# Binder mutations at an alpha-amylase interface

The starting design is a 64-residue minibinder modelled against a bacterial alpha-amylase, possibly a single domain of it.

Target: MQNPTLLQFFHWYYPDGSKLWPEVADRAAWLSEIGITMAWLPPCYKGDSGGYSVGYDSYDLFDLGEFDQKGSVATKYGDKQQLLAATEALRSHNVGVLLDVVLNHKMGADEKEAISVNRVNPDNRDEIYDEVVGCEAWTKFTFPARAGEFSKFVWDHKCFSGVDHIENPDENGVFKIINDYTARRLERPG

Starting design: DDDDENDVTVVVKNDDVNVVATVHNDPEKGLYLDVEPLDKPVVVVSKYGRFRPFHVLILLDPLS

Backbone model:
């Protein structure tokens, strides 16, 4: 029976500069030799901080370091070609590749929208206040540099349940976005 | 020229997340990710990163 052994192949302070994917590729044979069966790679897509993003400030999951978005083509860890070489090296040495995917959170919206919200008690998120607040928030993602490659889907306020900042009034906090479920059907790409 | 399609799809439905995520390994387009909201908006958007990310690890299929 195989002994599954997982390695986290990064840490929070790993340096910028497209070094991680080449290091993964260079070490893949050694990982297999010492008994690693799966490598956990950091989020491989473009974050709001671009080339400085650890990857949990998710911006565009279709951008694996190939579009000039958020100030960089490459992610902190490298460009798409370097990522593919890293994953190929791992797989060719029978080391499983685990991709880290943030599912509930986006940052770095391209445009503001007029929305309605309720304030939420930040210390008890089950406590939602009844006042409806008209405001603006950064909730629309159009990905202009990717220009519809892979998907033409536009995220807007109807895709989100909450925000941490509103404008007009200018306020930080926790805010529940008021959406009509019957109106939230999302447009299909293409 | 191998037709092995290595898409991996994960559906997550809980109080914090209501999405489907797919890892595509397409012979022509290469690797790309796709995350789609399902039937209600439980994804958050932040300006200052004040929400805790929920994330999963998705196994990319081995080479054929």

Binder residues 54 to 60 pair backbone to backbone with the target between V97 and L103. Binder residues 43 to 46 bond to two target segments, around K106 and G162, and the following loop gathers around target D164. Binder L31, L33 and V35 cover hydrophobic surface that includes target L61 and L64.

All structures and binding changes here are computed, and none has been confirmed by measurement. Each mutant is built from and compared with the best design so far, called the reference.

## V44->K

Problem. Binder V44, in a strand, makes backbone hydrogen bonds with target N104 and K106 and touches H105 and G162. Is predicted binding stronger or weaker with lysine?

Solution. Stronger. K44 keeps the backbone bonds, loses contact with target H105 and gains a hydrogen bond to target S161, while binder V43 loses one to that serine. A long polar side chain probably suits this spot because it offers a bond that valine cannot. This mutant becomes the reference.

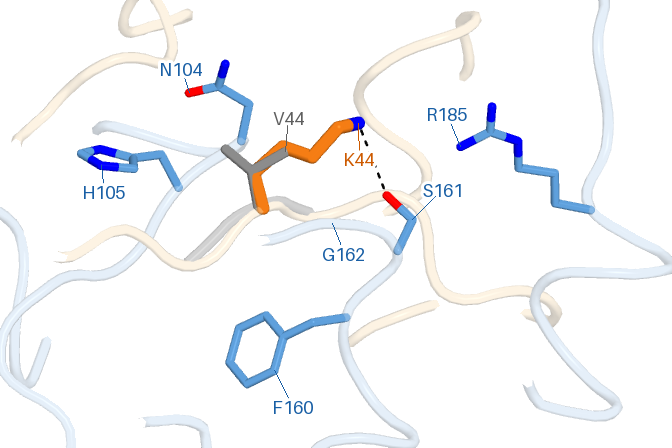
V44->K near target N104, S161 and G162, with the old side chain gray, the new one orange and target residues blue. Only one of the repeated predictions is pictured each time, with dashes for its possible hydrogen bonds; a bond that most other predictions lack is treated as absent in the text.

## K13->N and K44->V

Problem. Binder K13, in the first strand, has no lasting target contact, and K44 bonds to target S161. Does mutating them to asparagine and valine affect binding?

Solution. It seems to: predicted binding weakens. N13 also makes no lasting contact, and V44 gives up lysine's bond to target S161. The reversal at position 44 could explain the decline, although K13->N is not tested alone. Both lysines stay.

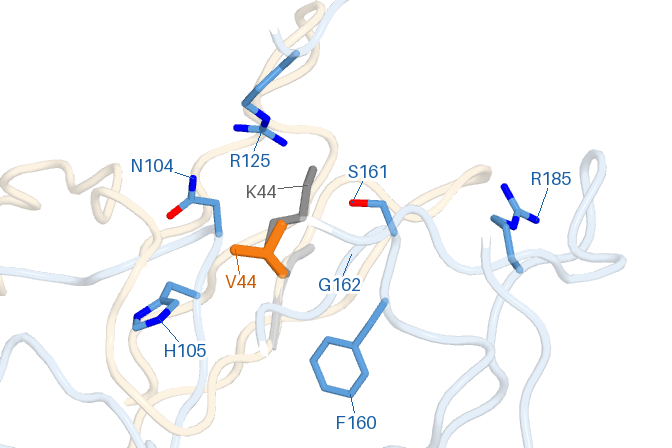
K44->V beside target H105, S161 and G162.

## P41->F

Problem. Binder P41, in a loop, rests against target C159, F160 and Y181. Should we expect phenylalanine to leave binding intact or change it?

Solution. Change it, for the worse, in the prediction. F41 keeps target C159 and reaches W155 but leaves F160 and Y181, while binder P37 loses target W155. The ring seems to trade existing packing for its own without benefit. P41 stays.

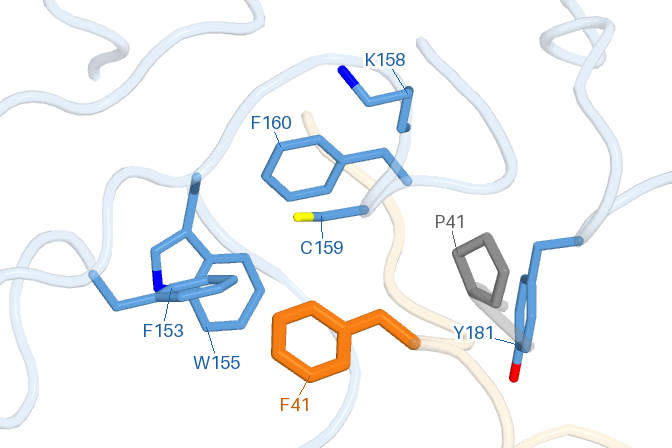
P41->F among target W155, C159, F160 and Y181.

## L59->P

Problem. Binder L59 ends the last strand and touches target G96 and L98. Does proline make binding stronger or weaker?

Solution. Much stronger, as modelled. P59 touches only target L98, but neighbouring binder L60 gains contact with target R91. Proline cannot donate a backbone hydrogen bond, yet here the flanking residues do the pairing with the target. Its ring may therefore fix the strand's end in a useful shape at little cost. L59->P joins the reference.

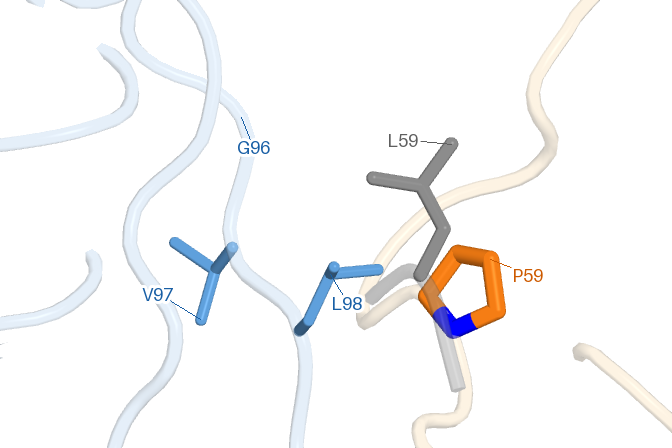
L59->P beside target G96, V97 and L98.

## A21->R and K47->A

Problem. Binder A21, in a strand, grazes target L103. Binder K47, in a loop, bonds through its backbone to target D164, touches H165 and forms a salt bridge with E167. Do arginine at 21 and alanine at 47 affect binding?

Solution. They seem to: predicted binding weakens sharply. The mutant cannot be placed reliably on the target, so its contacts are unknown. Arginine may crowd a hydrophobic patch, and alanine cannot keep the salt bridge, but the two effects cannot be separated. Neither mutation is kept.

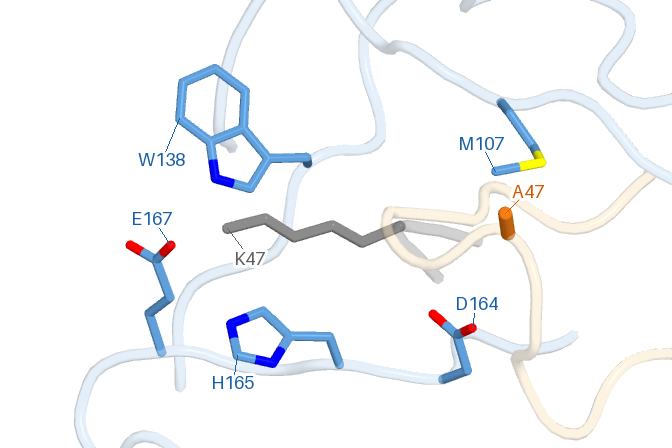
K47->A near target D164, H165 and E167, with the mutant laid onto the reference's pose.

## P59->K

Problem. Binder P59 lies against target L98. Should lysine leave binding intact or change it?

Solution. The prediction is a change for the worse. K59 touches target M38 as well as L98, but binder L60 and D61 lose their packing and salt bridge with target R91. Gains elsewhere, including binder P62 against that arginine, apparently do not compensate. A more flexible backbone may let the tail shift. P59 stays.

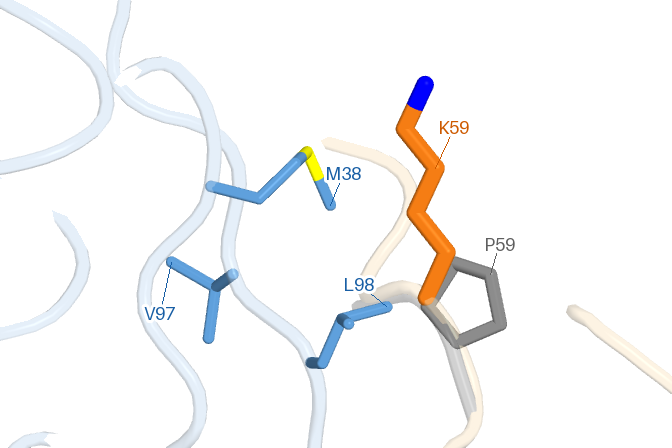
P59->K beside target M38, V97 and L98.

## D39->I

Problem. Binder D39 sits in a loop with no persistent target contact. Is binding stronger or weaker with isoleucine?

Solution. Much weaker, by prediction. I39 touches target R185, and binder L31 loses target L83, changes that hardly explain so large a drop. Removing a negative charge near an arginine may contribute. D39 stays.

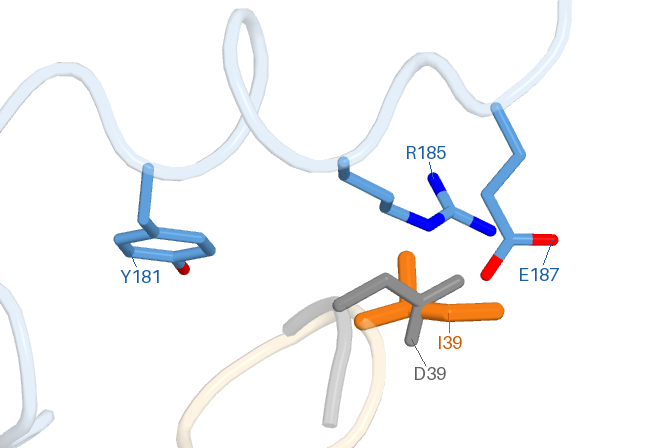
D39->I near target Y181, R185 and E187.

## P59->V

Problem. Binder P59 contacts target L98 at the end of the paired strands. Does valine, which generally suits strands, affect binding?

Solution. It seems to: computed binding weakens. V59 still touches target L98, but binder L60 gains target L99 and loses R91. That arginine contact is missing with leucine, lysine and valine alike, suggesting that proline's backbone constraint matters more than hydrophobicity. The reference keeps proline.

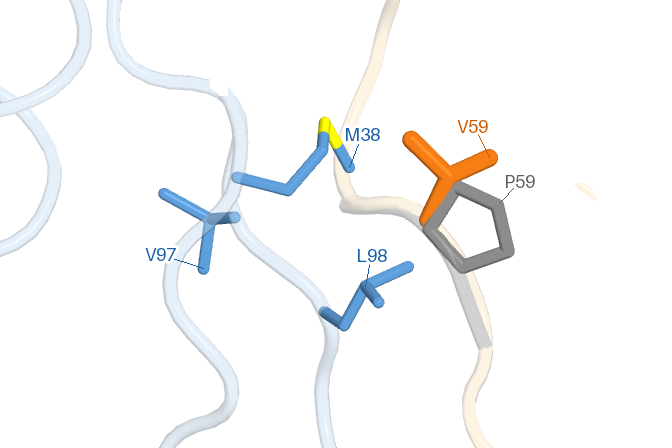
P59->V near target M38, V97 and L98.

## P41->F alongside P59

Problem. Binder P41 still touches target C159, F160 and Y181. With P59 now in the reference, should phenylalanine at 41 leave binding intact or change it?

Solution. Leave it about intact, as predicted here. F41 meets target W155, C159 and L186, and binder P37 again loses target W155. The added leucine contact may offset the losses. Phenylalanine helps in neither background, so P41 stays.

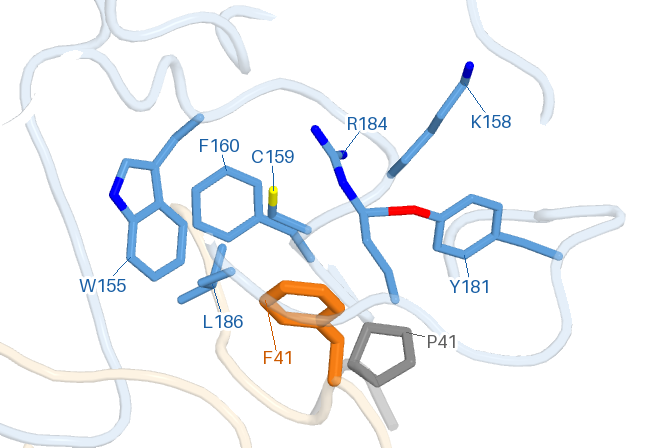
P41->F among target W155, C159, F160 and L186.

## L33->F and V35->Y

Problem. In the binder's third strand, L33 touches target Y45, L61 and L64, and binder V35 touches target L61 and L103. Is binding stronger or weaker with phenylalanine and tyrosine?

Solution. Weaker, in the model. Both positions keep their partners. F33 adds target C44, L99 and V101, while Y35 adds target W155 and a hydrogen bond to the L103 backbone. These gains do not explain the decline, though the pair of rings may strain an already filled surface. Neither is kept.

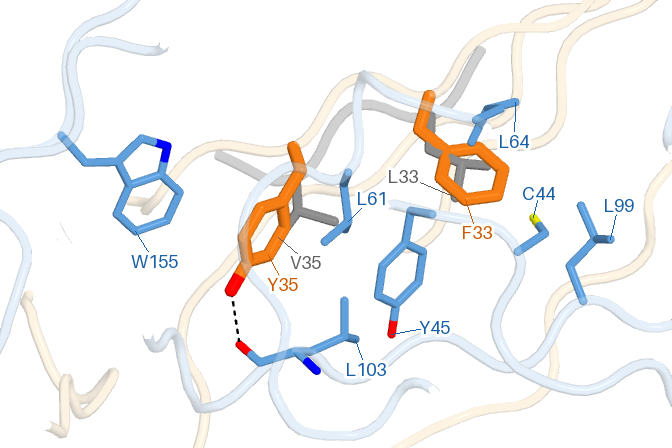
L33->F and V35->Y against target Y45, L61, L64, L103 and W155.

## V45->A

Problem. Binder V45, in a strand, pairs with the backbone of target G162 and touches T139, F141, F160 and V163. Does alanine affect binding?

Solution. It seems to: predicted binding improves. A45 keeps the backbone pairing and touches target T139 and F160. Binder S46 gains a hydrogen bond to target D164, and the backbone of binder F51 gains one to target H105. The smaller side chain may let this segment settle into better bonding geometry. V45->A joins the reference.

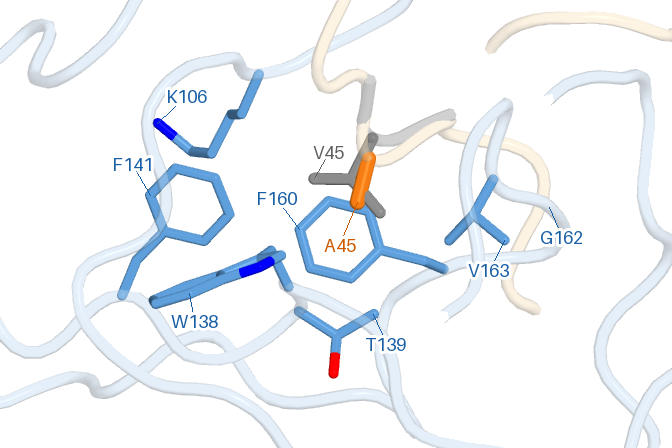
V45->A among target T139, F141, F160 and V163.

## V17->A and K40->P

Problem. Binder V17, in a strand, touches target L103 and N104, while binder K40, in a loop, has no stable partner. Should alanine at 17 and proline at 40 leave binding intact or change it?

Solution. Expect a change for the better. A17 retains only target L103, and P40 just brushes target Y181. The contacts do not account for the predicted gain. Proline might stiffen the loop, but neither mutation can be credited alone. Both enter the reference.

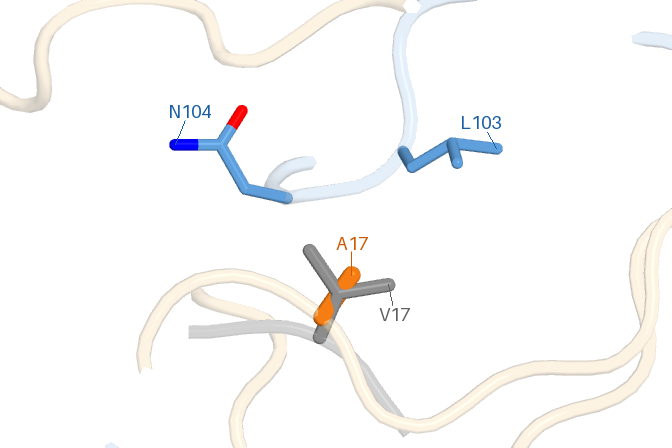
V17->A beside target L103 and N104.

## F51->Y

Problem. Binder F51, in a loop, lies against target V163 and D164 and bonds through its backbone to H105. Is binding stronger or weaker with tyrosine?

Solution. Neither; the predictions are about equal. Y51 keeps the packing and bonds to the backbone of target V163, but the bond to target H105 is gone. The exchange may simply balance out. F51 stays.

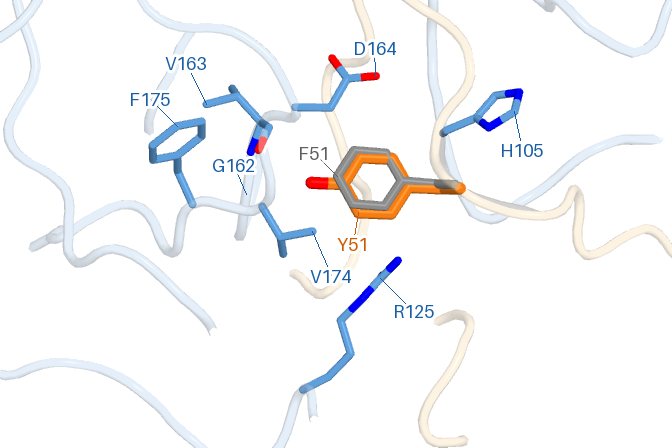
F51->Y near target H105, V163 and D164.

## V19->F and K47->Y

Problem. Binder V19, in a strand, touches target L103. Binder K47 touches target W138 and H165, with a backbone bond to D164. Do phenylalanine at 19 and tyrosine at 47 affect binding?

Solution. They seem to: modelled binding weakens greatly. Both positions keep their partners, but binder V12, A17 and F54 all lose target L103, and binder R50 approaches the like-charged target R125. F19 may push its neighbours away, or losing lysine's charge may matter; this pair cannot tell us which. Neither is kept.

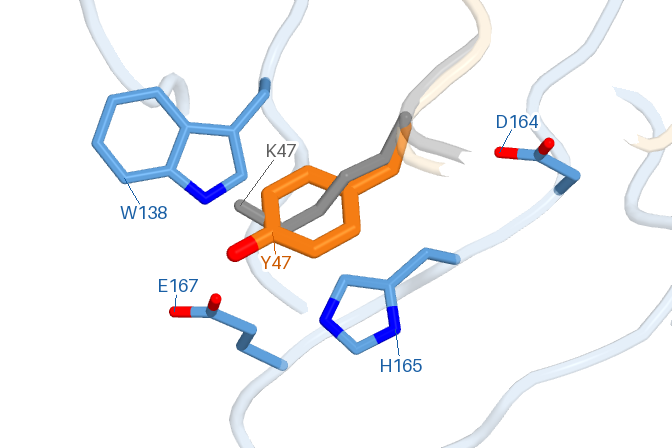
K47->Y near target W138, D164, H165 and E167.

## Y48->R

Problem. Binder Y48, in a loop, touches target H165 and N172 and bonds through its backbone to D164. Should arginine leave binding intact or change it?

Solution. Predicted binding stays about intact. R48 preserves those contacts and adds packing against target D164 and a hydrogen bond to N172. The cost of ordering a flexible, well-hydrated side chain may cancel the gain. Y48 stays.

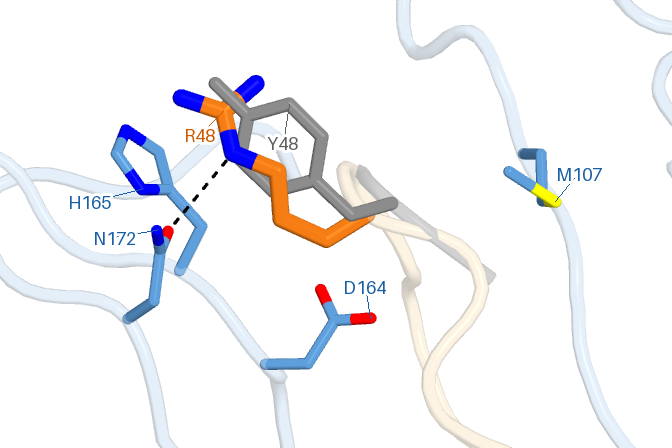
Y48->R near target D164, H165 and N172.

## What the target wants from a binder

The best design of the series carries V17->A, K40->P, V44->K, V45->A and L59->P. Its interface is modelled with confidence, and it is predicted to bind far better than the start.

Final design: DDDDENDVTVVVKNDDANVVATVHNDPEKGLYLDVEPLDPPVVKASKYGRFRPFHVLIPLDPLS

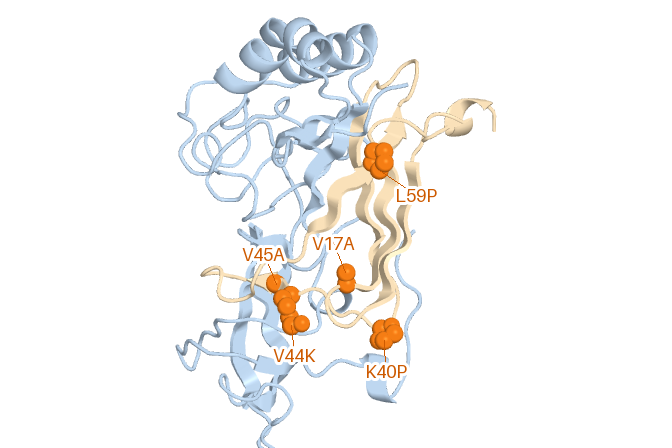
The final complex, with the target pale blue, the binder pale orange and side chains that differ from the start as orange spheres.

The predictions favor a binder anchored by backbone pairing: positions 54 to 60 along target V97 to L103, and positions 43 to 46 against target N104, K106, S161 and G162. Within these binder segments they favor lysine at 44 for its hydrogen bond, a small side chain at 45 and, above all, proline at 59, which appears to position the tail against target R91. Alanine at 17 and proline at 40 are favored as a pair.

They also favor keeping binder D39, which forms salt bridges with target R185 and R188 in the final model, and aliphatic side chains over target L61, L64 and L103. Binder position 48 accepts tyrosine or arginine, and 51 accepts phenylalanine or tyrosine, while phenylalanine at 41 offers no gain.

The predictions argue against isoleucine at binder position 39, paired aromatics at 33 and 35, and bulk at 19 or 21 combined with the loss of K47. On this target, added contacts alone are a poor guide to predicted binding.